Biochemist: Let's go through one nanobody and its target, step by step. The target is a CENP-V/GFA domain-containing protein from sordariomyceta, and the sequence may be only one domain of it.
Target sequence: MPSTRSEDWKSNPPYARPRDEPFTNTLRGSCHCGQVVYHLSRDRPLASKYCHCTDCQTLHGAPFQWAAIFEKHHVAFDRGVEGLAFYSAADKEPAHGLPCKVSCARCGSRIMDEGRNMVLLFPALVEFEGDEEVKANFAPEMHIFYTRRVVDITDGKPKWAGLNDKSELVGETR
Starting nanobody: QVQLVESGGGLVQVGGSLRLSCVVSGSNFSTNVVGWYRQAPGKRREMVADITSSGSTYYAGSVKGRFTISRDNAKKTSYLQMNNVKPEDTGVYYCRLTLFDDYWGQGTQVTVSS

Modelled complex:
Amino acid sequence: MPSTRSEDWKSNPPYARPRDEPFTNTLRGSCHCGQVVYHLSRDRPLASKYCHCTDCQTLHGAPFQWAAIFEKHHVAFDRGVEGLAFYSAADKEPAHGLPCKVSCARCGSRIMDEGRNMVLLFPALVEFEGDEEVKANFAPEMHIFYTRRVVDITDGKPKWAGLNDKSELVGETR
Amino acid sequence: QVQLVESGGGLVQVGGSLRLSCVVSGSNFSTNVVGWYRQAPGKRREMVADITSSGSTYYAGSVKGRFTISRDNAKKTSYLQMNNVKPEDTGVYYCRLTLFDDYWGQGTQVTVSS
């Protein structure tokens, strides 16, 4: 028997614009098919990283996840919220349960990872329009879970065995 | 127990300069983002600047070019250098640790006199 649940998360960022502060469209991101569109209110993330963990590899079908971290109120979906698909990796359920994987239901593009206060956006979806200074703001600052890498990356950035403040620094190469 | 203590506030004349400090204890300062926010009387608290663990900075448009945020990880301290201050810079200035945590200081008053 289905139960009714509050869906007040749809009324809060990033699913709605913040009501108590200005929001200026500074950067635009979109999925491959164009159905999902969001804007960022700033052009620099709070952090940017490559994650080499096996969950990231599996969920993205890729050697690692490139993620840029923003607070939820920095991000607003302007089109396609009704076409989002949700996956709670912790529960292995296709539902909005935090932390949550969010994708476009039509094309499968990975849109974001949603946490309690933060979102991880994937810079490959962000439209930099040839602005190399803005693009450089998204460059990864570090690698995490690097011991699980399937490819060596020699970019001069710190490489952590696990999380960057809770694990051993293993350097730039194997 | 995490504590954030702001200091350096006070009265400053229009066009003058002031340096605020935020000393942090009881946390992993070096991995968090440090932010400075302000709240003028009757207004919402607004972001002024933040600085990542790697030293990348971001500024609100109203202060860009006039304010400089910095951090000293060895001293667990962030600074906000306020130059060419304007009357609209008046308010209570708060430091914040974010990214892995969400802690606020108690604030320090800045008053710009004309």
What does the site look like?

Structural biologist: Residues are numbered sequentially along each chain, so the nanobody numbers aren't a standard antibody scheme. The target's site is mostly loops, with L46, E71 and M118 on strands. It mixes charges: R42, R44 and R116 are basic, while D20, E71, E141 and D165 are acidic. In the starting complex, the binder's D50 forms a salt bridge with R42 and its R96 forms one with E71. Everything we discuss, structures and effects alike, is what a structure prediction model expects, not a measurement, and real binding may differ.

Biochemist: Step 1 combines S54A, S56E, Y58L and T98P. Is this variant a stronger or weaker binder than the baseline, which is still the starting design?

Structural biologist: In the baseline, S54 hydrogen-bonds to the target's E141, S56 packs against R44, Y58 lies against R42 and R44, and T98 sits loosely near E71 and M118. The prediction is neither: the variant is about on par, so the baseline stays. E56 gains a salt bridge with R44, but A54 only packs on E141 and L58 reaches only R42. The new charge pair may offset what is lost elsewhere.

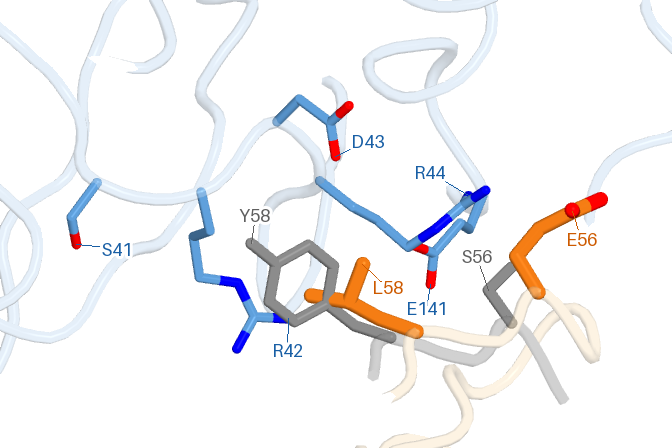
Close-up of Y58L and S56E, with the old side chains in gray, the new ones in orange, and the target's S41, R42, D43, R44 and E141 in blue. Only one of the repeated predictions is pictured each time, with dashes for its possible hydrogen bonds; only those that persist from model to model count as bonds in the text.

Biochemist: Step 2 has D50Y and S54Y. Should it be considered a gain-of-binding variant?

Structural biologist: D50 holds the salt bridge with R42, and S54 the hydrogen bond to E141. No, the model expects a large loss of binding, and the baseline stays. It finds no dependable placement for the variant, so there are no new contacts to read. A likely factor is that tyrosine lacks the negative charge that faces R42, though S54Y may contribute too.

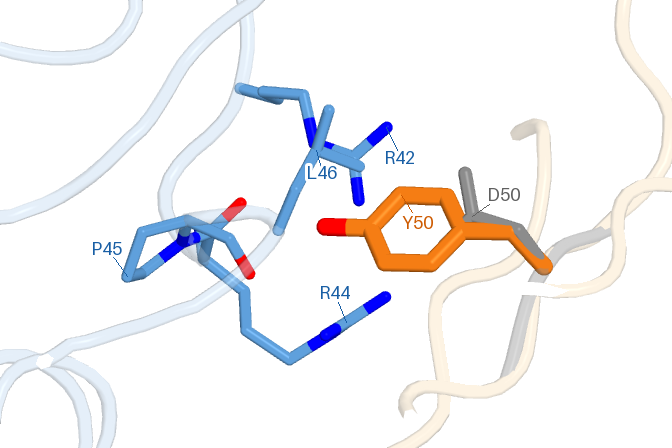
Close-up of D50Y laid onto the earlier design's pose, with the target's R42, R44, P45 and L46.

Biochemist: Step 3 is T31F, D50W, Y58Q and T98R. Is the variant a stronger binder?

Structural biologist: T31 packs on the target's D165, while D50, Y58 and T98 have the roles we've covered. No, it's predicted to be a much weaker binder, and the baseline is unchanged. Again the docking is unresolved. D50W also removes the charge opposite R42, which is a plausible cause, but with four mutations together the blame can't be assigned.

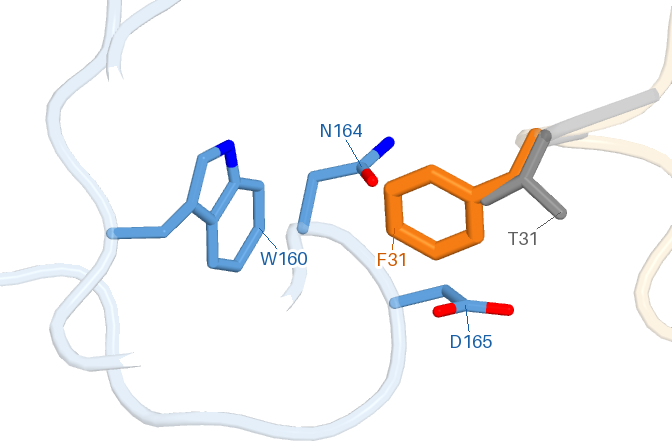
Close-up of T31F laid onto the earlier design's pose, with the target's W160, N164 and D165.

Biochemist: Step 4 is T31S with S56G. Evaluate how the pair affects this binder compared with the baseline.

Structural biologist: T31 packs on D165 and S56 on R44. The pair probably outperforms the baseline, by a clear margin, so S31 and G56 are carried forward. S31 still packs on D165 and now hydrogen-bonds to it, while G56 makes only slight contact with R44. The added polar contact with an acidic residue may help, but the two mutations aren't separated.

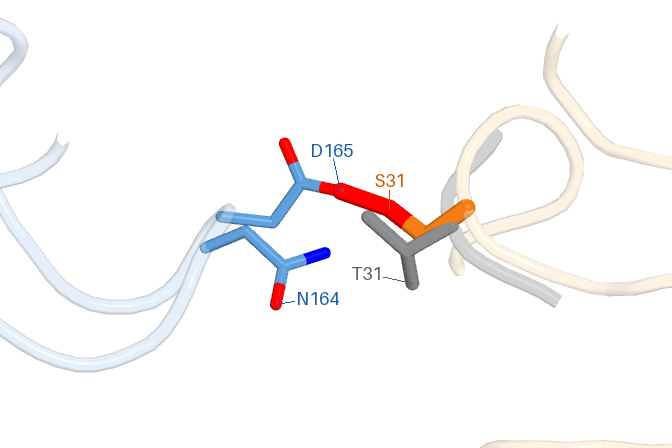
Close-up of T31S, with the target's N164 and D165.

Biochemist: If you have time, could you check whether step 5, N28D, S31I, S54F and L99G, gives the target a stronger partner than the new baseline?

Structural biologist: N28 sits just within reach of D165, S31 bonds to D165, S54 bonds to E141, and L99 packs on A47 and I69. The model predicts a much weaker partner, so the baseline holds. It offers no reliable complex. N28D places a negative charge near acidic D165, and S31I removes a hydroxyl there. Either could hurt, as could the other two.

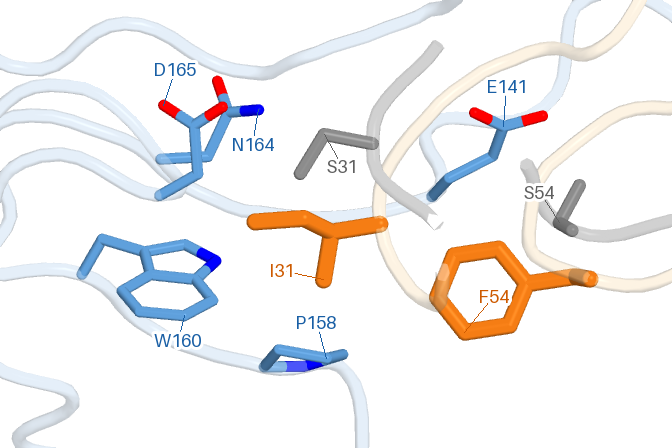
Close-up of S31I and S54F, with the target's E141, P158, W160, N164 and D165.

Biochemist: Step 6 is D50I plus Y58F. Stronger or weaker than the baseline?

Structural biologist: D50 pairs with R42, and Y58 packs on that same arginine. Weaker, by a large predicted margin, and neither mutation is kept. The binding arrangement can't be pinned down. Isoleucine can't replace aspartate's charge, which probably matters beside R42. Y58F removes only a hydroxyl, but its share is unknown.

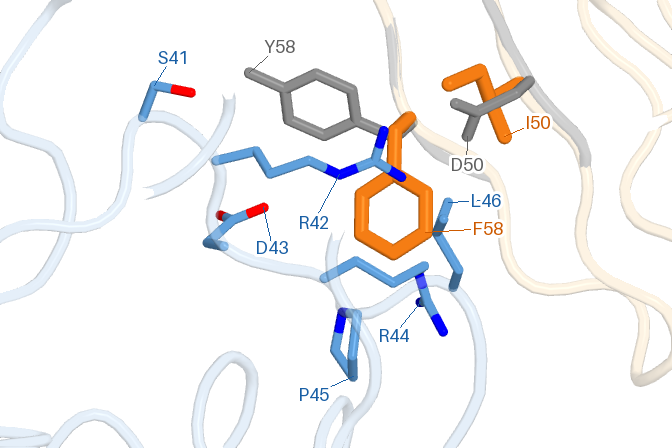
Close-up of Y58F and D50I laid onto the earlier design's pose, with the target's S41, R42, D43, R44, P45 and L46.

Biochemist: Step 7 brings G56T, R96S, T98F and F100R. Should this be considered a gain-of-binding variant?

Structural biologist: R96 forms the salt bridge with E71. The others have lighter roles: G56 near R44, T98 near E71 and M118, F100 near N164. No, binding is predicted to drop sharply, and the baseline stays. No trustworthy interface emerges. Serine carries no charge to pair with E71, which is a reasonable suspect among the four.

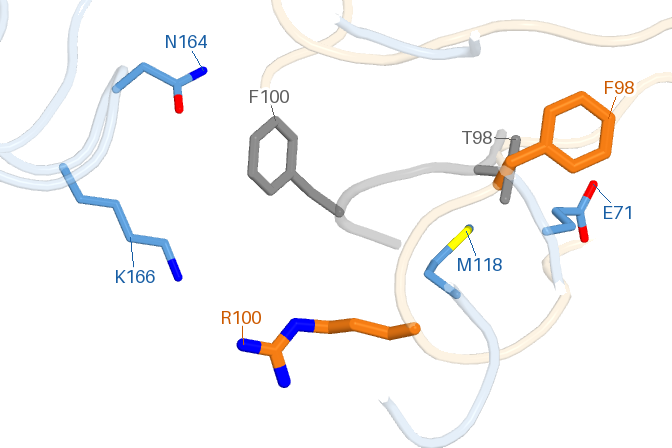
Close-up of F100R and T98F laid onto the earlier design's pose, with the target's E71, M118, N164 and K166.

Biochemist: Step 8 is N28S, D50W, T52Y and Y58F. Is it a stronger binder?

Structural biologist: T52 packs on the target's L46, D50 and Y58 both engage R42, and N28 lies near D165. No, it's expected to be far weaker, so nothing carries over. The model can't place the binder with any certainty. The lost charge at position 50 is again a candidate, and T52Y adds considerable bulk where a small residue sat.

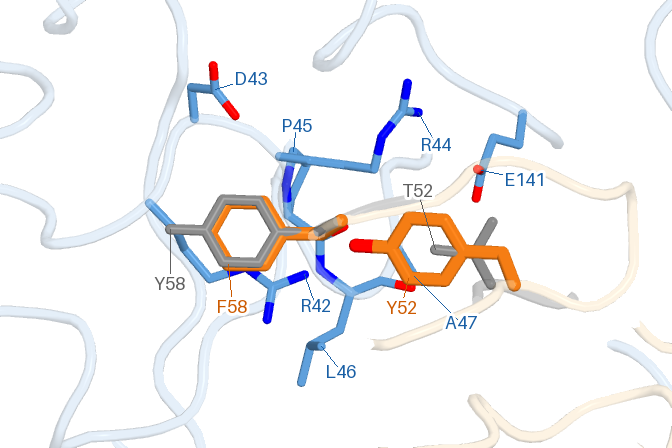
Close-up of T52Y and Y58F laid onto the earlier design's pose, with the target's R42, D43, R44, P45, L46, A47 and E141.

Biochemist: Step 9 leaves D50 alone and makes T52I, G56V, L99Y and F100V. Evaluate it against the baseline.

Structural biologist: T52 packs on L46, L99 on A47 and I69, and G56 and F100 have only light contact with R44 and N164. The variant probably underperforms the baseline, and by a lot, so the baseline remains. The predicted complex is too uncertain to interpret. Three of the changes alter size or shape without touching a charge, and the contacts don't say which one matters.

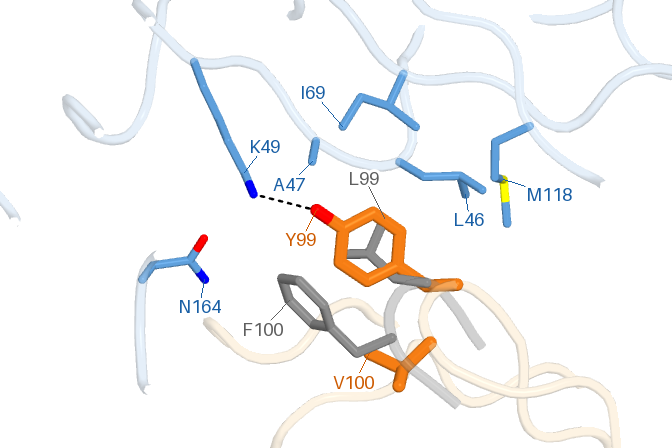
Close-up of L99Y and F100V, with the target's L46, A47, K49, I69, M118 and N164.

Biochemist: Could you also check whether step 10, T52Y, S54K, G56L and T57A, makes a stronger partner for the target?

Structural biologist: T52 packs on L46, S54 bonds to E141, G56 skims R44, and T57 hydrogen-bonds to R44 through its own backbone. No, a much weaker partner is predicted, and the baseline stands. There is no settled pose. S54K might have been expected to suit acidic E141, but any such benefit doesn't rescue the set. Extra bulk at 52 and 56 may be the problem.

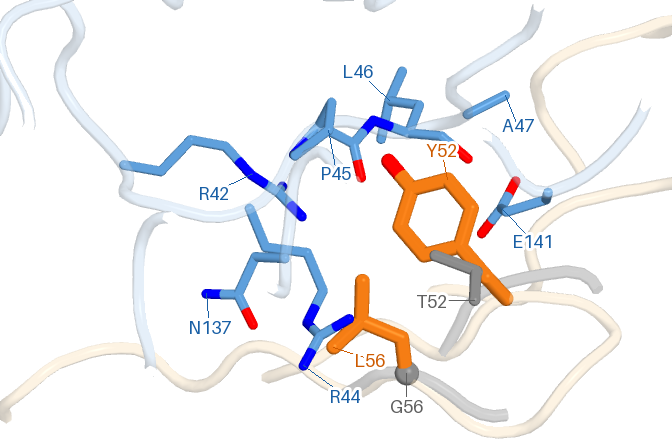
Close-up of T52Y and G56L laid onto the earlier design's pose, with the target's R42, R44, P45, L46, A47, N137 and E141.

Biochemist: Step 11 is N32L, S53A, T98I and F100W. Stronger or weaker than the baseline?

Structural biologist: N32 and S53 have no steady contact with the target, and T98 and F100 have only loose ones. Stronger, the model predicts, by a clear margin, and all four mutations join the baseline. The binder shifts on the site. I98 packs on L46 and M118, W100 on G115, and L32 on D165, while A53 bonds to E141 through its backbone. N28 now engages W160, N164 and D165. Greasy I98 beside L46 and M118 is a sensible match, but the four aren't tested separately.

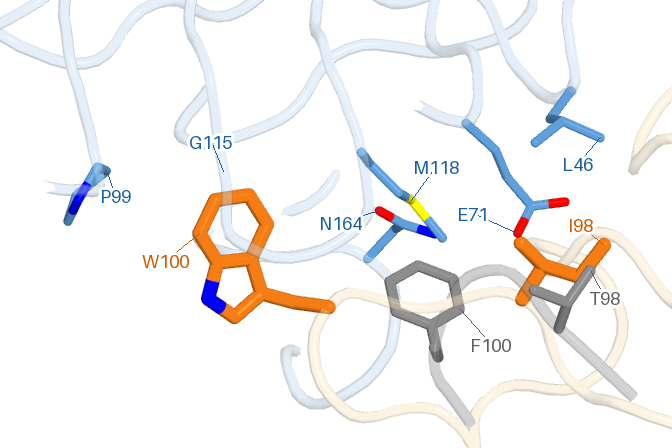
Close-up of T98I and F100W, with the target's L46, E71, P99, G115, M118 and N164.

Biochemist: From that baseline, step 12 makes D50Y, T52W, T57Y and L99M. A gain of binding?

Structural biologist: After the shift, T52 hydrogen-bonds to E141 and L99 packs on D165. D50 still pairs with R42, and T57 still bonds to R44. No, a large loss is predicted, and the baseline stays. Y50 now bonds to E71 and packs on L46 and H74, W52 covers R44 and L46, and M99 keeps D165. Y57 has no steady contact. These new contacts probably don't make up for the lost R42 salt bridge and E141 bonds.

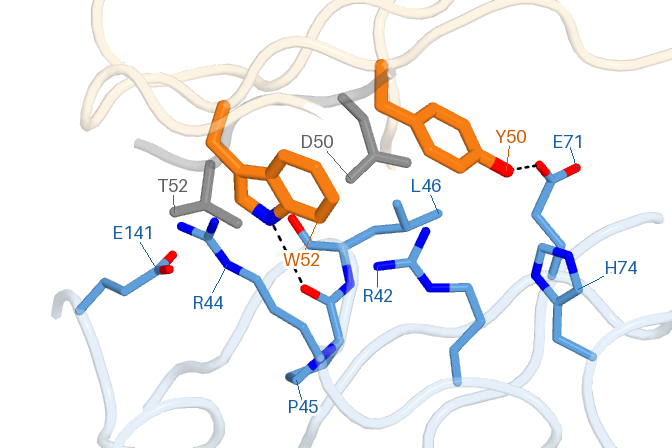
Close-up of T52W and D50Y, with the target's R42, R44, P45, L46, E71, H74 and E141.

Biochemist: Step 13 is L32I, T52N, G56L and Y58R. Is it a stronger binder?

Structural biologist: L32 packs on D165, T52 bonds to E141, G56 lies near R44, and Y58 packs on R42. No, it's predicted to be much weaker, so the baseline is kept. I32 still packs on D165, but N52 makes only passing contact with E141, and D50 loses its salt bridge with R42. R58 ends up beside the target's R44, and repulsion between like charges is a likely contributor.

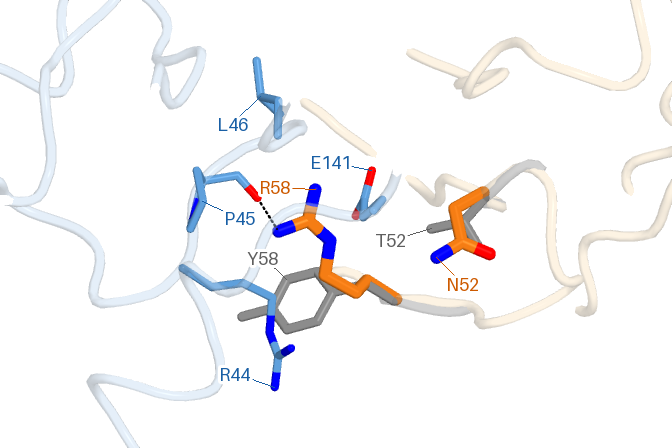
Close-up of Y58R and T52N, with the old binder laid onto the new pose and the target's R44, P45, L46 and E141.

Biochemist: Evaluate step 14, S31T, V33Q, S54T and Y58H, against the baseline.

Structural biologist: S31 now packs on M142, W160 and N164 and hydrogen-bonds to N164. V33 packs on L46, S54 bonds to E141, and Y58 packs on R42. The variant probably falls far short of the baseline, which stays. T31 loses M142, and T54 only grazes E141. Q33 gains bonds to the backbone of L46 and A47, and H58 still packs on R42. The weakened hold on E141, also lost by T52 and A53, may explain the drop.

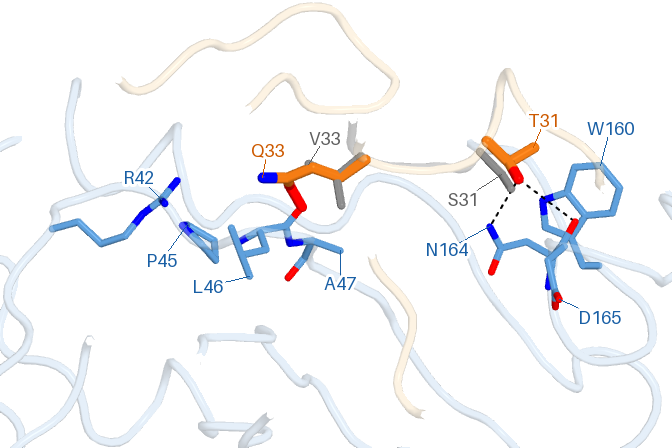
Close-up of S31T and V33Q, with the target's R42, P45, L46, A47, W160, N164 and D165.

Biochemist: When you get a chance, does step 15, with S31N, D50V, S54P and R96T, give the target a stronger partner?

Structural biologist: S31 grips N164, S54 bonds to E141, and D50 and R96 hold the salt bridges to R42 and E71. No, a far weaker partner is expected, and the baseline remains. The pose shifts: N31 packs on W160 and L163, V50 on L46, P54 barely meets E141, and T96 has no steady contact. Losing both charge pairs is the likeliest reason.

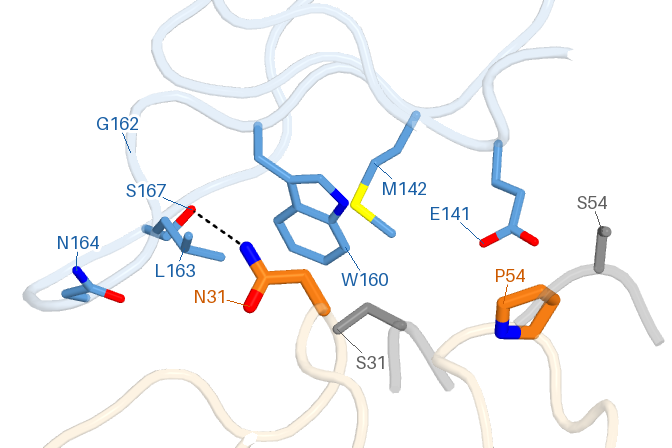
Close-up of S31N and S54P, with the target's E141, M142, W160, G162, L163, N164 and S167.

Biochemist: Step 16 has only A53R and I98V. Stronger or weaker?

Structural biologist: A53 bonds to E141 through its backbone, and I98 packs on L46 and M118. Weaker, by a wide predicted margin, so neither is adopted. V98 keeps both neighbors, while R53 bonds to the backbone of R174 and loses E141. T52 loses its E141 bond as well. The much larger arginine may disturb this region, though I98V isn't excluded.

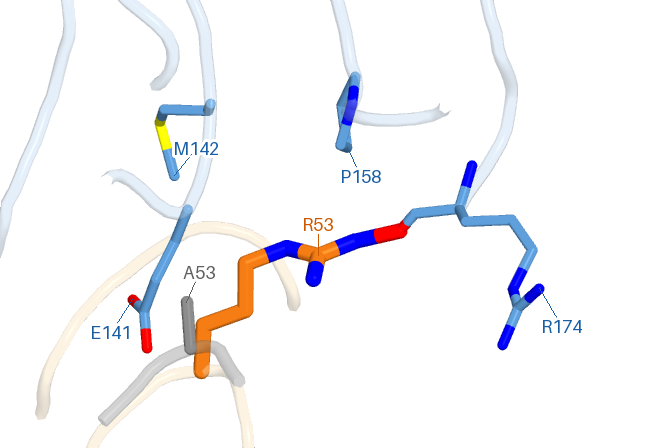
Close-up of A53R, with the target's E141, M142, P158 and R174.

Biochemist: Step 17 pairs I98V with G56S. Does it gain binding?

Structural biologist: I98 has the same hydrophobic contacts, and G56 lies lightly against R44. No, a large loss is predicted, and the baseline holds. S56 behaves much like G56, but V98 keeps L46 and lets go of M118. T52 and A53 also lose their bonds to E141. Valine's smaller side chain may fill the space less well, yet the contacts don't fully explain so large a drop from such modest changes.

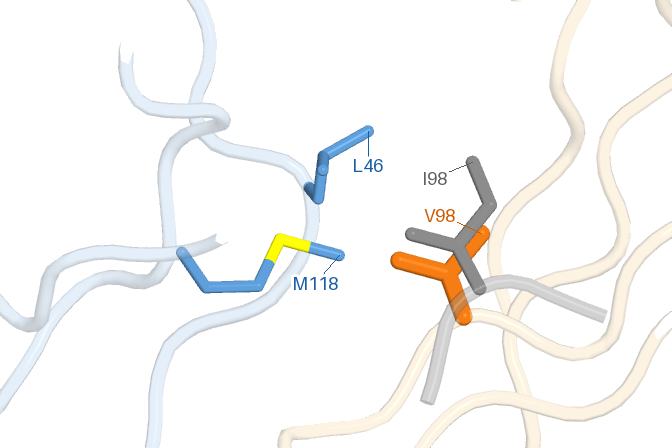
Close-up of I98V, with the target's L46 and M118.

Biochemist: Step 18 is S31I, A53R, I98T and W100R. Is this variant a stronger binder?

Structural biologist: S31 holds N164, A53 bonds to E141, I98 packs on L46 and M118, and W100 on G115. No, it's predicted to be much weaker, and the baseline is unchanged. The pose moves. R53 does form a salt bridge with D165, but I31 loses N164, T98 only brushes M118, and R100 sits close to the target's K166. That like-charge proximity probably hurts, along with the lost hydrophobic packing.

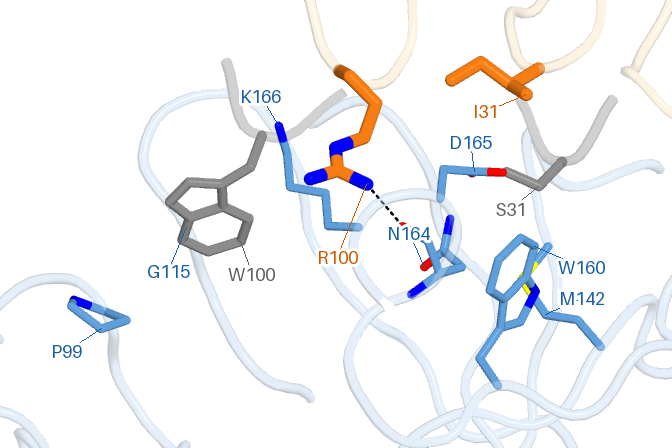
Close-up of S31I and W100R, with the target's P99, G115, M142, W160, N164, D165 and K166.

Biochemist: So which design comes out on top?

Structural biologist: The one from step 11, which carries T31S, N32L, S53A, S56G, T98I and F100W. It's predicted to be far better than the starting design.
Final nanobody: QVQLVESGGGLVQVGGSLRLSCVVSGSNFSSLVVGWYRQAPGKRREMVADITASGGTYYAGSVKGRFTISRDNAKKTSYLQMNNVKPEDTGVYYCRLILWDDYWGQGTQVTVSS

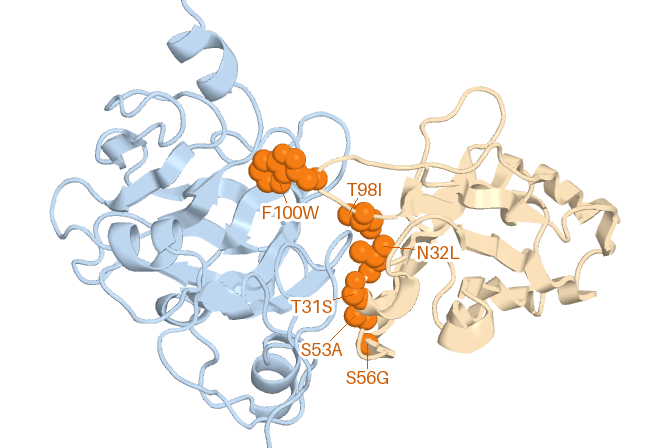
The whole final complex, with the target in pale blue, the binder in pale orange, and the side chains that differ from the start as orange spheres.

Biochemist: What does this target want from a binder?

Structural biologist: The predictions favor matching its charges first. Position 50 wants an acid facing R42, and 96 a base facing E71. Every variant that neutralizes either one is predicted to be far weaker, though always alongside other mutations. Avoid a positive charge at 58, near R44, or at 100, near K166.

Next comes close, modest packing. Position 98 favors isoleucine against L46 and M118; valine, threonine, phenylalanine and arginine all appear in much weaker sets, while proline appears in one that is merely on par. Tryptophan at 100 and leucine at 32 come with the better design, but their separate worth is untested.

Around E141 and N164, small residues look best: serine at 31, threonine at 52, alanine at 53 and glycine at 56. Bulky replacements there appear only in weaker sets. Serine at 54 bonds to E141, yet step 1 suggests that alanine can be tolerated. Tyrosine at 58 packs on R42, and leucine is tolerated in that same step. Since most mutations were tested in groups, these are leanings to test one at a time, not rules.